The target is a thioredoxin family protein from Bacteroidota.

Target sequence: MKWIELKEAGQLEAINKASSEKAQIIFKHSTQCNISADAMDEMNKMDAEAWYLDLLAHRDISNLIAEQYQIRHQSPQVLVIKNNEVVYHESHWRIKAEVIKEASAS

Starting nanobody, numbered sequentially along the chain: QVQLQESGGGLVQPGGSLRLSCAASGSDISLSDVGWYRQAPGKQREPVAISEVDGRTAYAEPVKGRFTISRDNAQNKVYLQMNSLKPEDTAVYYCWLNDSDEYFFSWGQGTQVTVSS

Folding the sequences together gives this model.
Amino acid sequence: MKWIELKEAGQLEAINKASSEKAQIIFKHSTQCNISADAMDEMNKMDAEAWYLDLLAHRDISNLIAEQYQIRHQSPQVLVIKNNEVVYHESHWRIKAEVIKEASAS
Amino acid sequence: QVQLQESGGGLVQPGGSLRLSCAASGSDISLSDVGWYRQAPGKQREPVAISEVDGRTAYAEPVKGRFTISRDNAQNKVYLQMNSLKPEDTAVYYCWLNDSDEYFFSWGQGTQVTVSS
């Protein structure tokens, strides 16, 4: 897994734009929640690239994602974006690498 | 200050049933995802069930069809009905709460369930 830090609100526009060519994965993580750590371990089974959002540092970006895509915030949470739309999201212990990989495939 | 207290554990024979309760204080569970994890001796905590704010429920594979999670938002309680219990269900059961709006997560104290003949 290759993690790219999502730390600026402007990166969401770039994510949306890139999603027209390649599925984009956003992963919300909290260092104060061991369910988030387990979800990150699951994600690390993938050979893929994903955006890492530190929820404690960037609550504003997390709130913007929820508002922009109209998907309630959860922690941990994964969103797969294609053509400016979330085509898959999941949370908590239900995050599974195989399902993310399938949703990311064109 | 959020506190979660489980009850209803005990010793039960294989095939039996138990109902666990989790009483929450200091937070409104109607605004939170809630669920149950369990931990057997010498193992890591593993998921059991979740009840989400929007009414979605889900179960870990080993318990599907046997366990049912429910909540009573008015009484601020979460329940786990456990039917057809097996020796491998022996564990300490923990409820948990995740408040999305406040970015808050909490574990309960745990209640022991022992399934043995």
């Amino acid at each position: 897994m290759k993690w790219i830090e999502l730390k600026e609100a402007g990166q969401l526009e770039a994510i949306n734009k890139a999603s027209s060519e390649k599925a984009q994965i956003i992963f919300k993580h909290s260092t104060q929640c061991n369910i988030s750590a387990d979800a990150m371990d699951e994600m690390n089974k993938m050979d893929a690239e994903a955006w890492y959002l530190d929820l404690l540092a960037h609550r504003d970006i997390s709130n913007l994602i929820a508002e922009q895509y109209q998907i309630r915030h959860q922690s941990p949470q994964v969103l797969v974006i294609k053509n400016n739309e979330v085509v898959y999201h999941e949370s908590h212990w239900r995050i599974k690498a195989e399902v993310i990989k399938e949703a990311s495939a064109s | 200050q959020v506190q979660l207290q489980e009850s209803g554990g005990g010793l039960v024979q294989p095939g039996g049933s138990l109902r666990l309760s989790c009483a929450a204080s200091g937070s409104d569970i109607s605004l939170s995802d809630v669920g149950w994890y369990r931990q057997a001796p010498g193992k890591q905590r593993e998921p059991v069930a979740i009840s989400e704010v929007d009414g979605r429920t889900a179960y870990a594979e080993p318990v599907k069809g046997r366990f049912t999670i429910s909540r009573d938002n008015a009484q601020n309680k979460v329940y786990l009905q456990m039917n057809s219990l097996k020796p491998e269900d022996t564990a300490v059961y923990y409820c948990w709460l995740n408040d999305s709006d406040e970015y808050f997560f909490s574990w309960g104290q745990g209640t022991q369930v022992t399934v043995s003949s």

Every structure and binding outcome here is a prediction drawn from a modelled interface, not a measurement.

Trial 1. Would the V53D + Y103L variant hurt the binder's grip on the target?

Prediction: Yes, it would weaken binding greatly. In the starting design, V53 in CDR2 rests against target R72, while Y103 in CDR3 lies against target L55, R59, S62 and H73 and hydrogen-bonds to S62 and N63. Leucine cannot make those bonds, but the variant has no reliable modelled pose, and neither mutation can be blamed alone. The starting design remains the current lead.

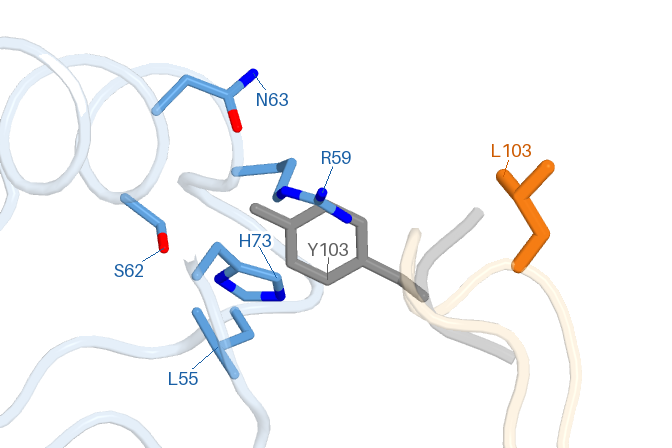
Y103L near target L55, R59, S62, N63 and H73, with the old side chain gray, the new one orange and target residues blue. The close-ups each come from a single predicted structure, whose polar contacts are dashed; the description keeps to bonds found in a majority of the models.

Trial 2. True or false: D33N would cost the binder some of its binding to the target.

Prediction: True, and the loss is large. D33 in CDR1 forms a salt bridge with target R72, hydrogen-bonds to Q74 and H92, and sits against H92. Asparagine keeps only the Q74 bond. Binder N98 also loses its bond to the target S75 backbone, and new contacts elsewhere do not compensate. Since asparagine is nearly the same size as aspartate, the missing negative charge is the likely cause.

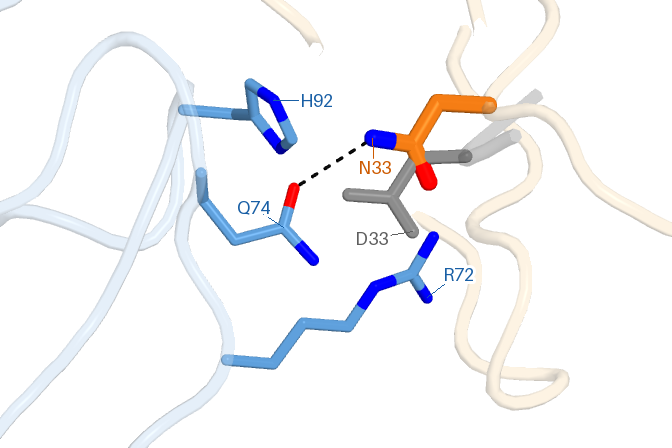
D33N beside target R72, Q74 and H92.

Trial 3. Is N98L tolerated without loss of affinity?

Prediction: No, affinity is lost. N98 in CDR3 hydrogen-bonds to the backbone of target S75 and touches H92. Leucine instead lies against target Q74 and S75 without a hydrogen bond, and binder F105 loses contact with target I35. A nonpolar side chain is probably a poor partner for this polar stretch of loop.

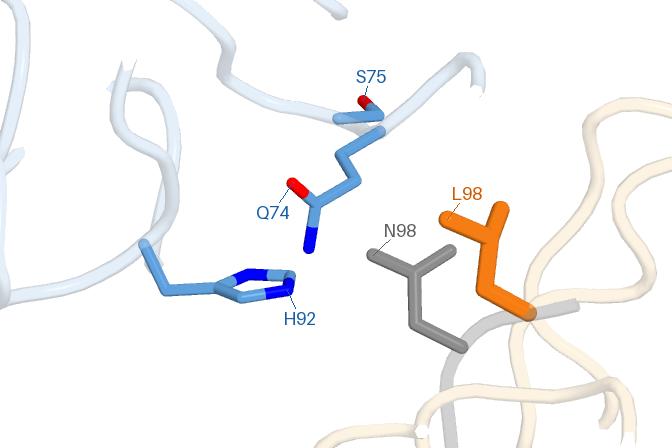
N98L with target Q74, S75 and H92.

Trial 4. Would N98Q loosen the binder's hold on the target?

Prediction: Yes, it would weaken binding. Glutamine preserves the bond to the target S75 backbone but, like leucine, gives up the contact with target H92. The backbone bond alone therefore seems insufficient, and a side chain one carbon longer may fit less well between the two residues.

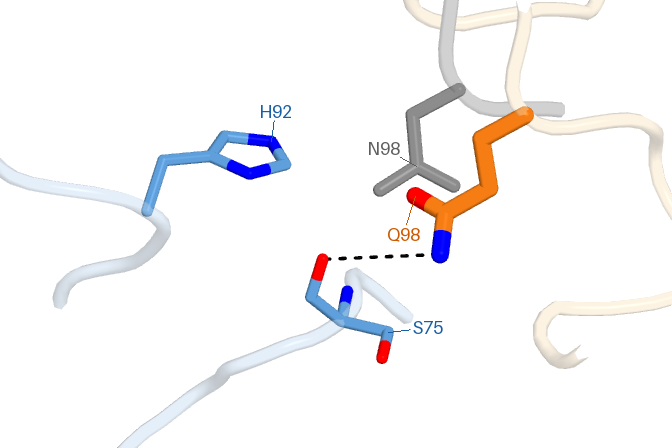
N98Q alongside target S75 and H92.

Trial 5. True or false: D33S would cost the binder some binding.

Prediction: True, binding is reduced. Serine only grazes target Q74 and H92, so the aspartate's salt bridge and hydrogen bonds disappear, and binder V53 no longer rests on target R72. The predicted loss is smaller than with D33N, possibly because binder E102 picks up hydrogen bonds to target H73 and H92.

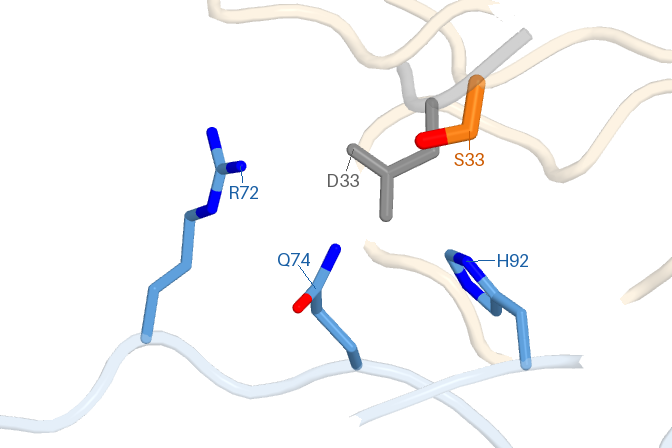
D33S near target R72, Q74 and H92.

Trial 6. Is D54E tolerated without loss of affinity?

Prediction: Yes, and affinity even improves. D54 in CDR2 has no lasting contact with the target, whereas glutamate lies against target R72 and forms a salt bridge with it. The charge is unchanged, so the extra carbon probably supplies the reach needed to meet the arginine. This variant becomes the current lead.

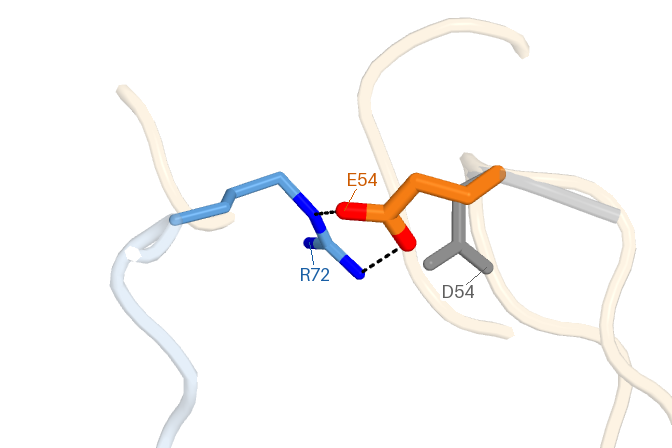
D54E next to target R72.

Trial 7. Would the F104T variant hurt the binder's grip?

Prediction: No, binding should hold about steady. F104 in CDR3 only brushes target Q32, and threonine makes no consistent contact. Binder A58 loses its contact with target W93 at little apparent cost. The phenylalanine ring seems to contribute little to the interface, and the mutation is not carried forward.

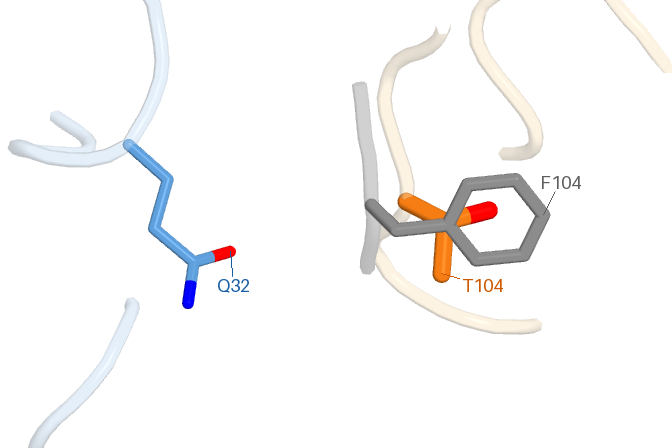
F104T shown with target Q32.

Trial 8. True or false: V53I would take away some binding to the target.

Prediction: False; binding is retained at about the same level. Valine and isoleucine both rest against target R72 from this CDR2 position, and the added carbon finds no new partner. Either branched side chain appears adequate, and the current lead keeps valine.

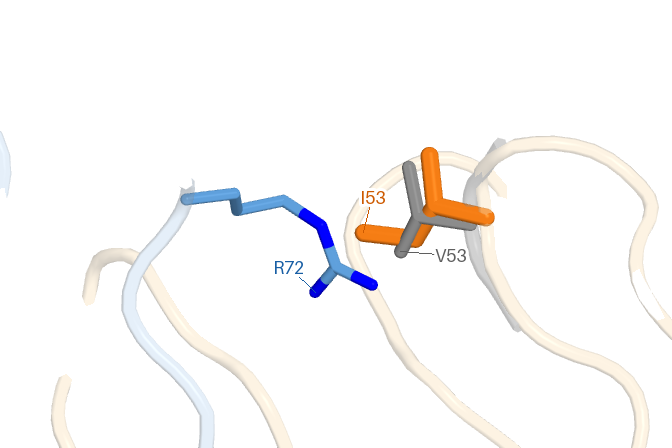
V53I beside target R72.

Trial 9. Is D33F + Y103R tolerated without loss of affinity?

Prediction: No, affinity falls sharply. The pair removes both the CDR1 aspartate that pairs with target R72 and the CDR3 tyrosine that bonds to target S62 and N63. An arginine near target R59 might also be repelled. However, the variant cannot be placed on the target with confidence, so its contacts and each mutation's share of the loss are unknown.

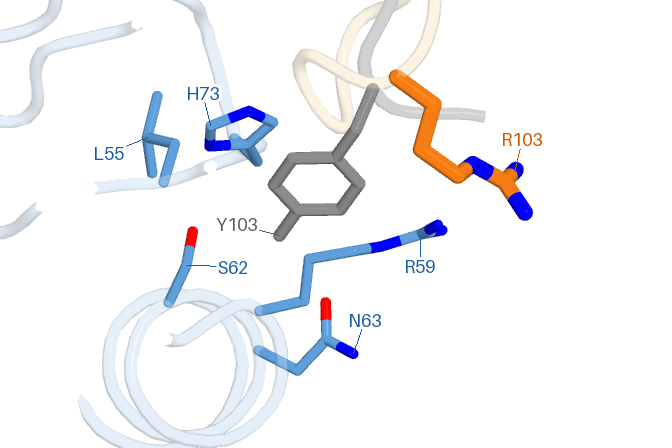
Y103R, with the variant laid onto the earlier design's pose, near target L55, R59, S62, N63 and H73.

Trial 10. Would Y59W weaken the binder's hold on the target?

Prediction: No, binding should stay much the same. Y59 in CDR2 makes only glancing contact with target W93, and the larger tryptophan does no more. This position seems too peripheral for extra aromatic surface to help, and tyrosine stays in the current lead.

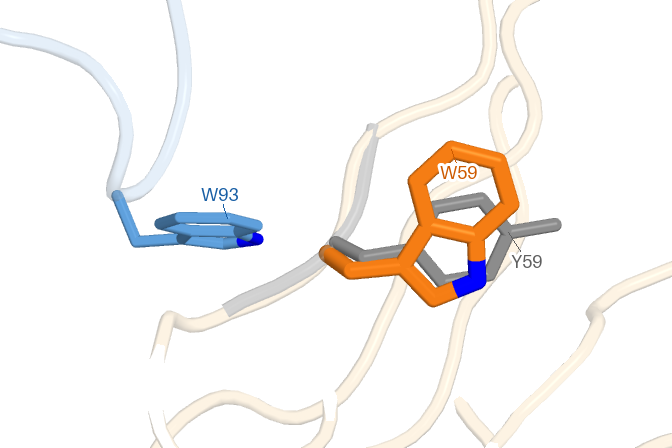
Y59W near target W93.

Trial 11. True or false: S100E would cost the binder some of its binding.

Prediction: True, binding weakens. S100 in CDR3 hydrogen-bonds to target R72 and to the backbone of target H73. Glutamate still touches H73 and gains a salt bridge with R72, but it gives up the serine's pair of hydrogen bonds. With binder D33 and E54 already engaging that arginine, a third acid may be worth less than a small hydroxyl that fits against the backbone.

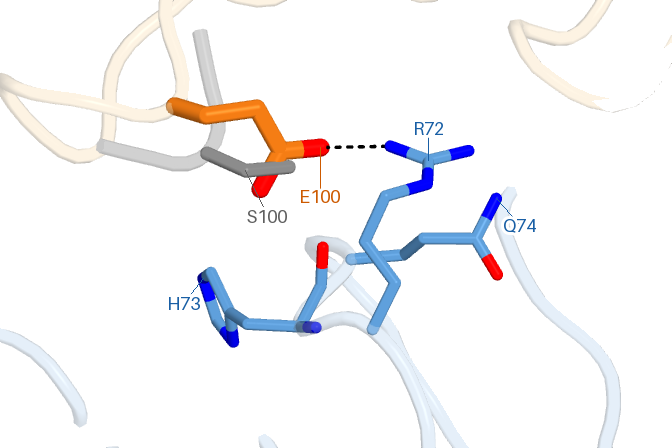
S100E with target R72, H73 and Q74.

Trial 12. Can the binder accept E52Y without losing affinity?

Prediction: No, the loss of affinity is large. E52 in CDR2 hydrogen-bonds to target Q74 and S91, despite lying near the like charge of target E90. Tyrosine trades those bonds for contact with target H92 and R94, including a hydrogen bond to R94. Binder R56 also loses its salt bridge with target E90, which suggests that the bulky ring disturbs the surrounding polar network.

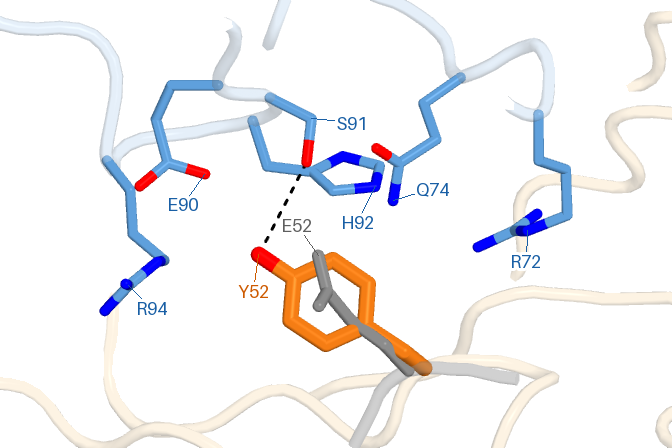
E52Y among target R72, Q74, E90, S91, H92 and R94.

Trial 13. Would the Y103K variant hurt the binder's grip on the target?

Prediction: Yes, it would weaken binding. Lysine merely skims target R59, giving up the tyrosine's broad contact with target L55, R59, S62 and H73 and its hydrogen bonds to S62 and N63. This single mutation isolates the position and suggests that the patch suits a flat ring tipped with a hydroxyl. Both earlier paired changes at binder Y103 are consistent with that reading.

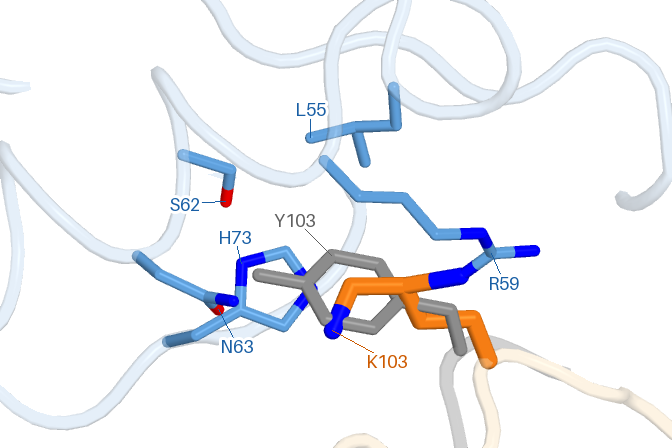
Y103K beside target L55, R59, S62, N63 and H73.

Trial 14. True or false: E54D + E102Y would cost the binder some binding.

Prediction: True, and by a wide margin. Returning binder position 54 to aspartate removes its salt bridge and close contact with target R72. In CDR3, E102 scarcely meets target R59, while its tyrosine replacement lies against target H73. Binder Y37 and N98 also lose contact with target W93 and H92, respectively. Undoing D54E probably explains part of the drop, but the effect of E102Y alone is unknown.

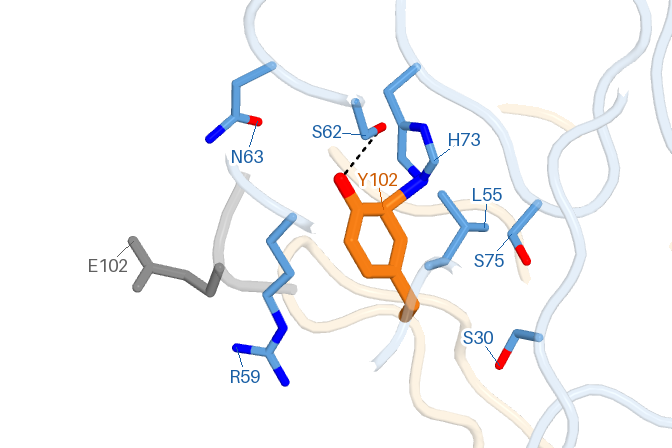
E102Y, with the old binder laid onto the new pose, among target S30, L55, R59, S62, N63, H73 and S75.

Trial 15. Is N98D + D101E tolerated without loss of affinity?

Prediction: Yes, and affinity rises. In CDR3, D98 keeps the bond to the target S75 backbone, settles against S75 and adds a hydrogen bond to target H92, although binder D33 loses its own bond to H92. Binder E101 bonds through its backbone to target R59, where D101 in the current lead has no stable contact.

Unlike leucine or glutamine, aspartate preserves the size of asparagine, which may let it engage both S75 and H92. Neither mutation is tested alone, so the credit belongs to the pair, and both join D54E in the current lead.

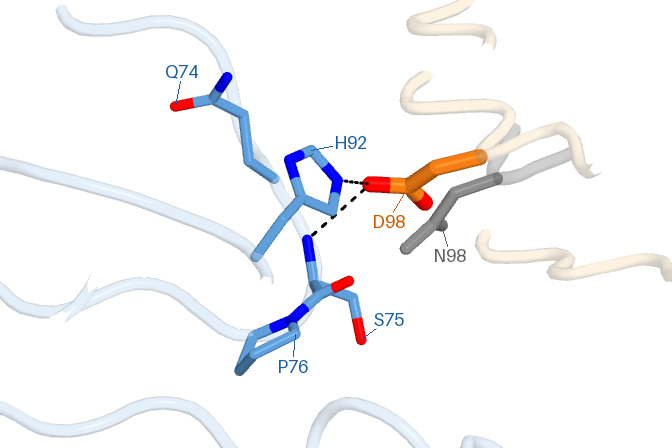
N98D with target Q74, S75, P76 and H92.

Trial 16. Would E52L loosen the binder's grip?

Prediction: Yes, binding would weaken. Leucine hardly reaches target Q74 and S91 and cannot replace the glutamate's hydrogen bonds to them. Taken with E52Y, this suggests that those bonds are worth more than relief from any repulsion by target E90.

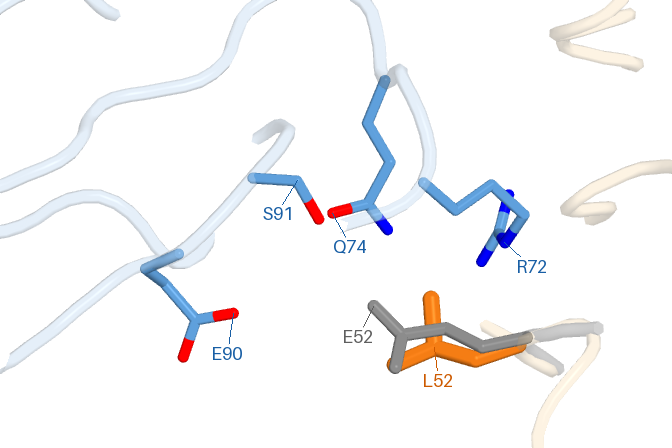
E52L near target R72, Q74, E90 and S91.

Trial 17. True or false: I50V would cost the binder some of its binding to the target.

Prediction: False; it gains binding. I50 in CDR2 rests against target H92 and W93, and the smaller valine keeps only W93. Binder E52 gains a salt bridge with target R94, while binder Y37 and S100 stop packing against target W93 and H73, respectively. Trimming the side chain may let CDR2 settle into that new charge pair, though the contacts do not fully explain the gain. The mutation is kept.

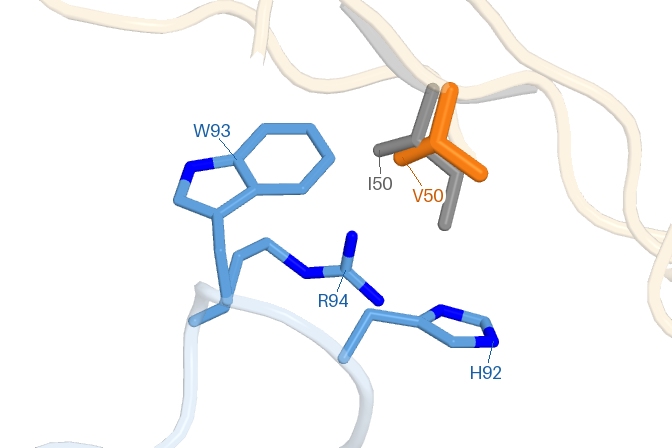
I50V beside target H92, W93 and R94.

The best design overall carries I50V + D54E + N98D + D101E. It is predicted to bind far better than the starting nanobody, and its interface is modelled with confidence.

Final sequence: QVQLQESGGGLVQPGGSLRLSCAASGSDISLSDVGWYRQAPGKQREPVAVSEVEGRTAYAEPVKGRFTISRDNAQNKVYLQMNSLKPEDTAVYYCWLDDSEEYFFSWGQGTQVTVSS

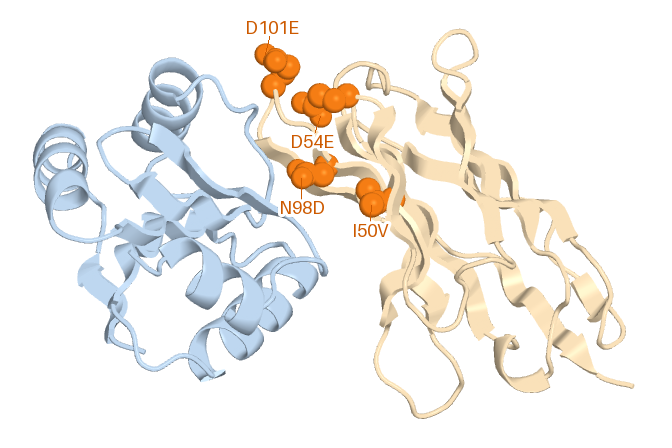
The whole final complex, with the target pale blue, the binder pale orange and the side chains that differ from the start as orange spheres.

What does this target want from a binder? The predictions favor well-placed polar groups along the target's R72 to S75 loop and at nearby S91 and H92. On the binder, that means aspartate at 33, the longer glutamate at 54, glutamate at 52 and a small serine at 100. Position 98 appears to need a short polar side chain, with aspartate favored when accompanied by E101.

The predictions also favor tyrosine at binder position 103, against target R59, S62 and N63, and valine over isoleucine at 50, beside target W93. Binder Y37, W96, F105 and W107 gather around target I35 in the final model, though no trial tests them. The swaps tried at binder positions 53, 59 and 104 make little predicted difference.

The changes to avoid, according to the predictions, are removing the binder's charge at 33, putting leucine or tyrosine at 52, enlarging 98, trading the serine at 100 for glutamate, and giving up the tyrosine at 103.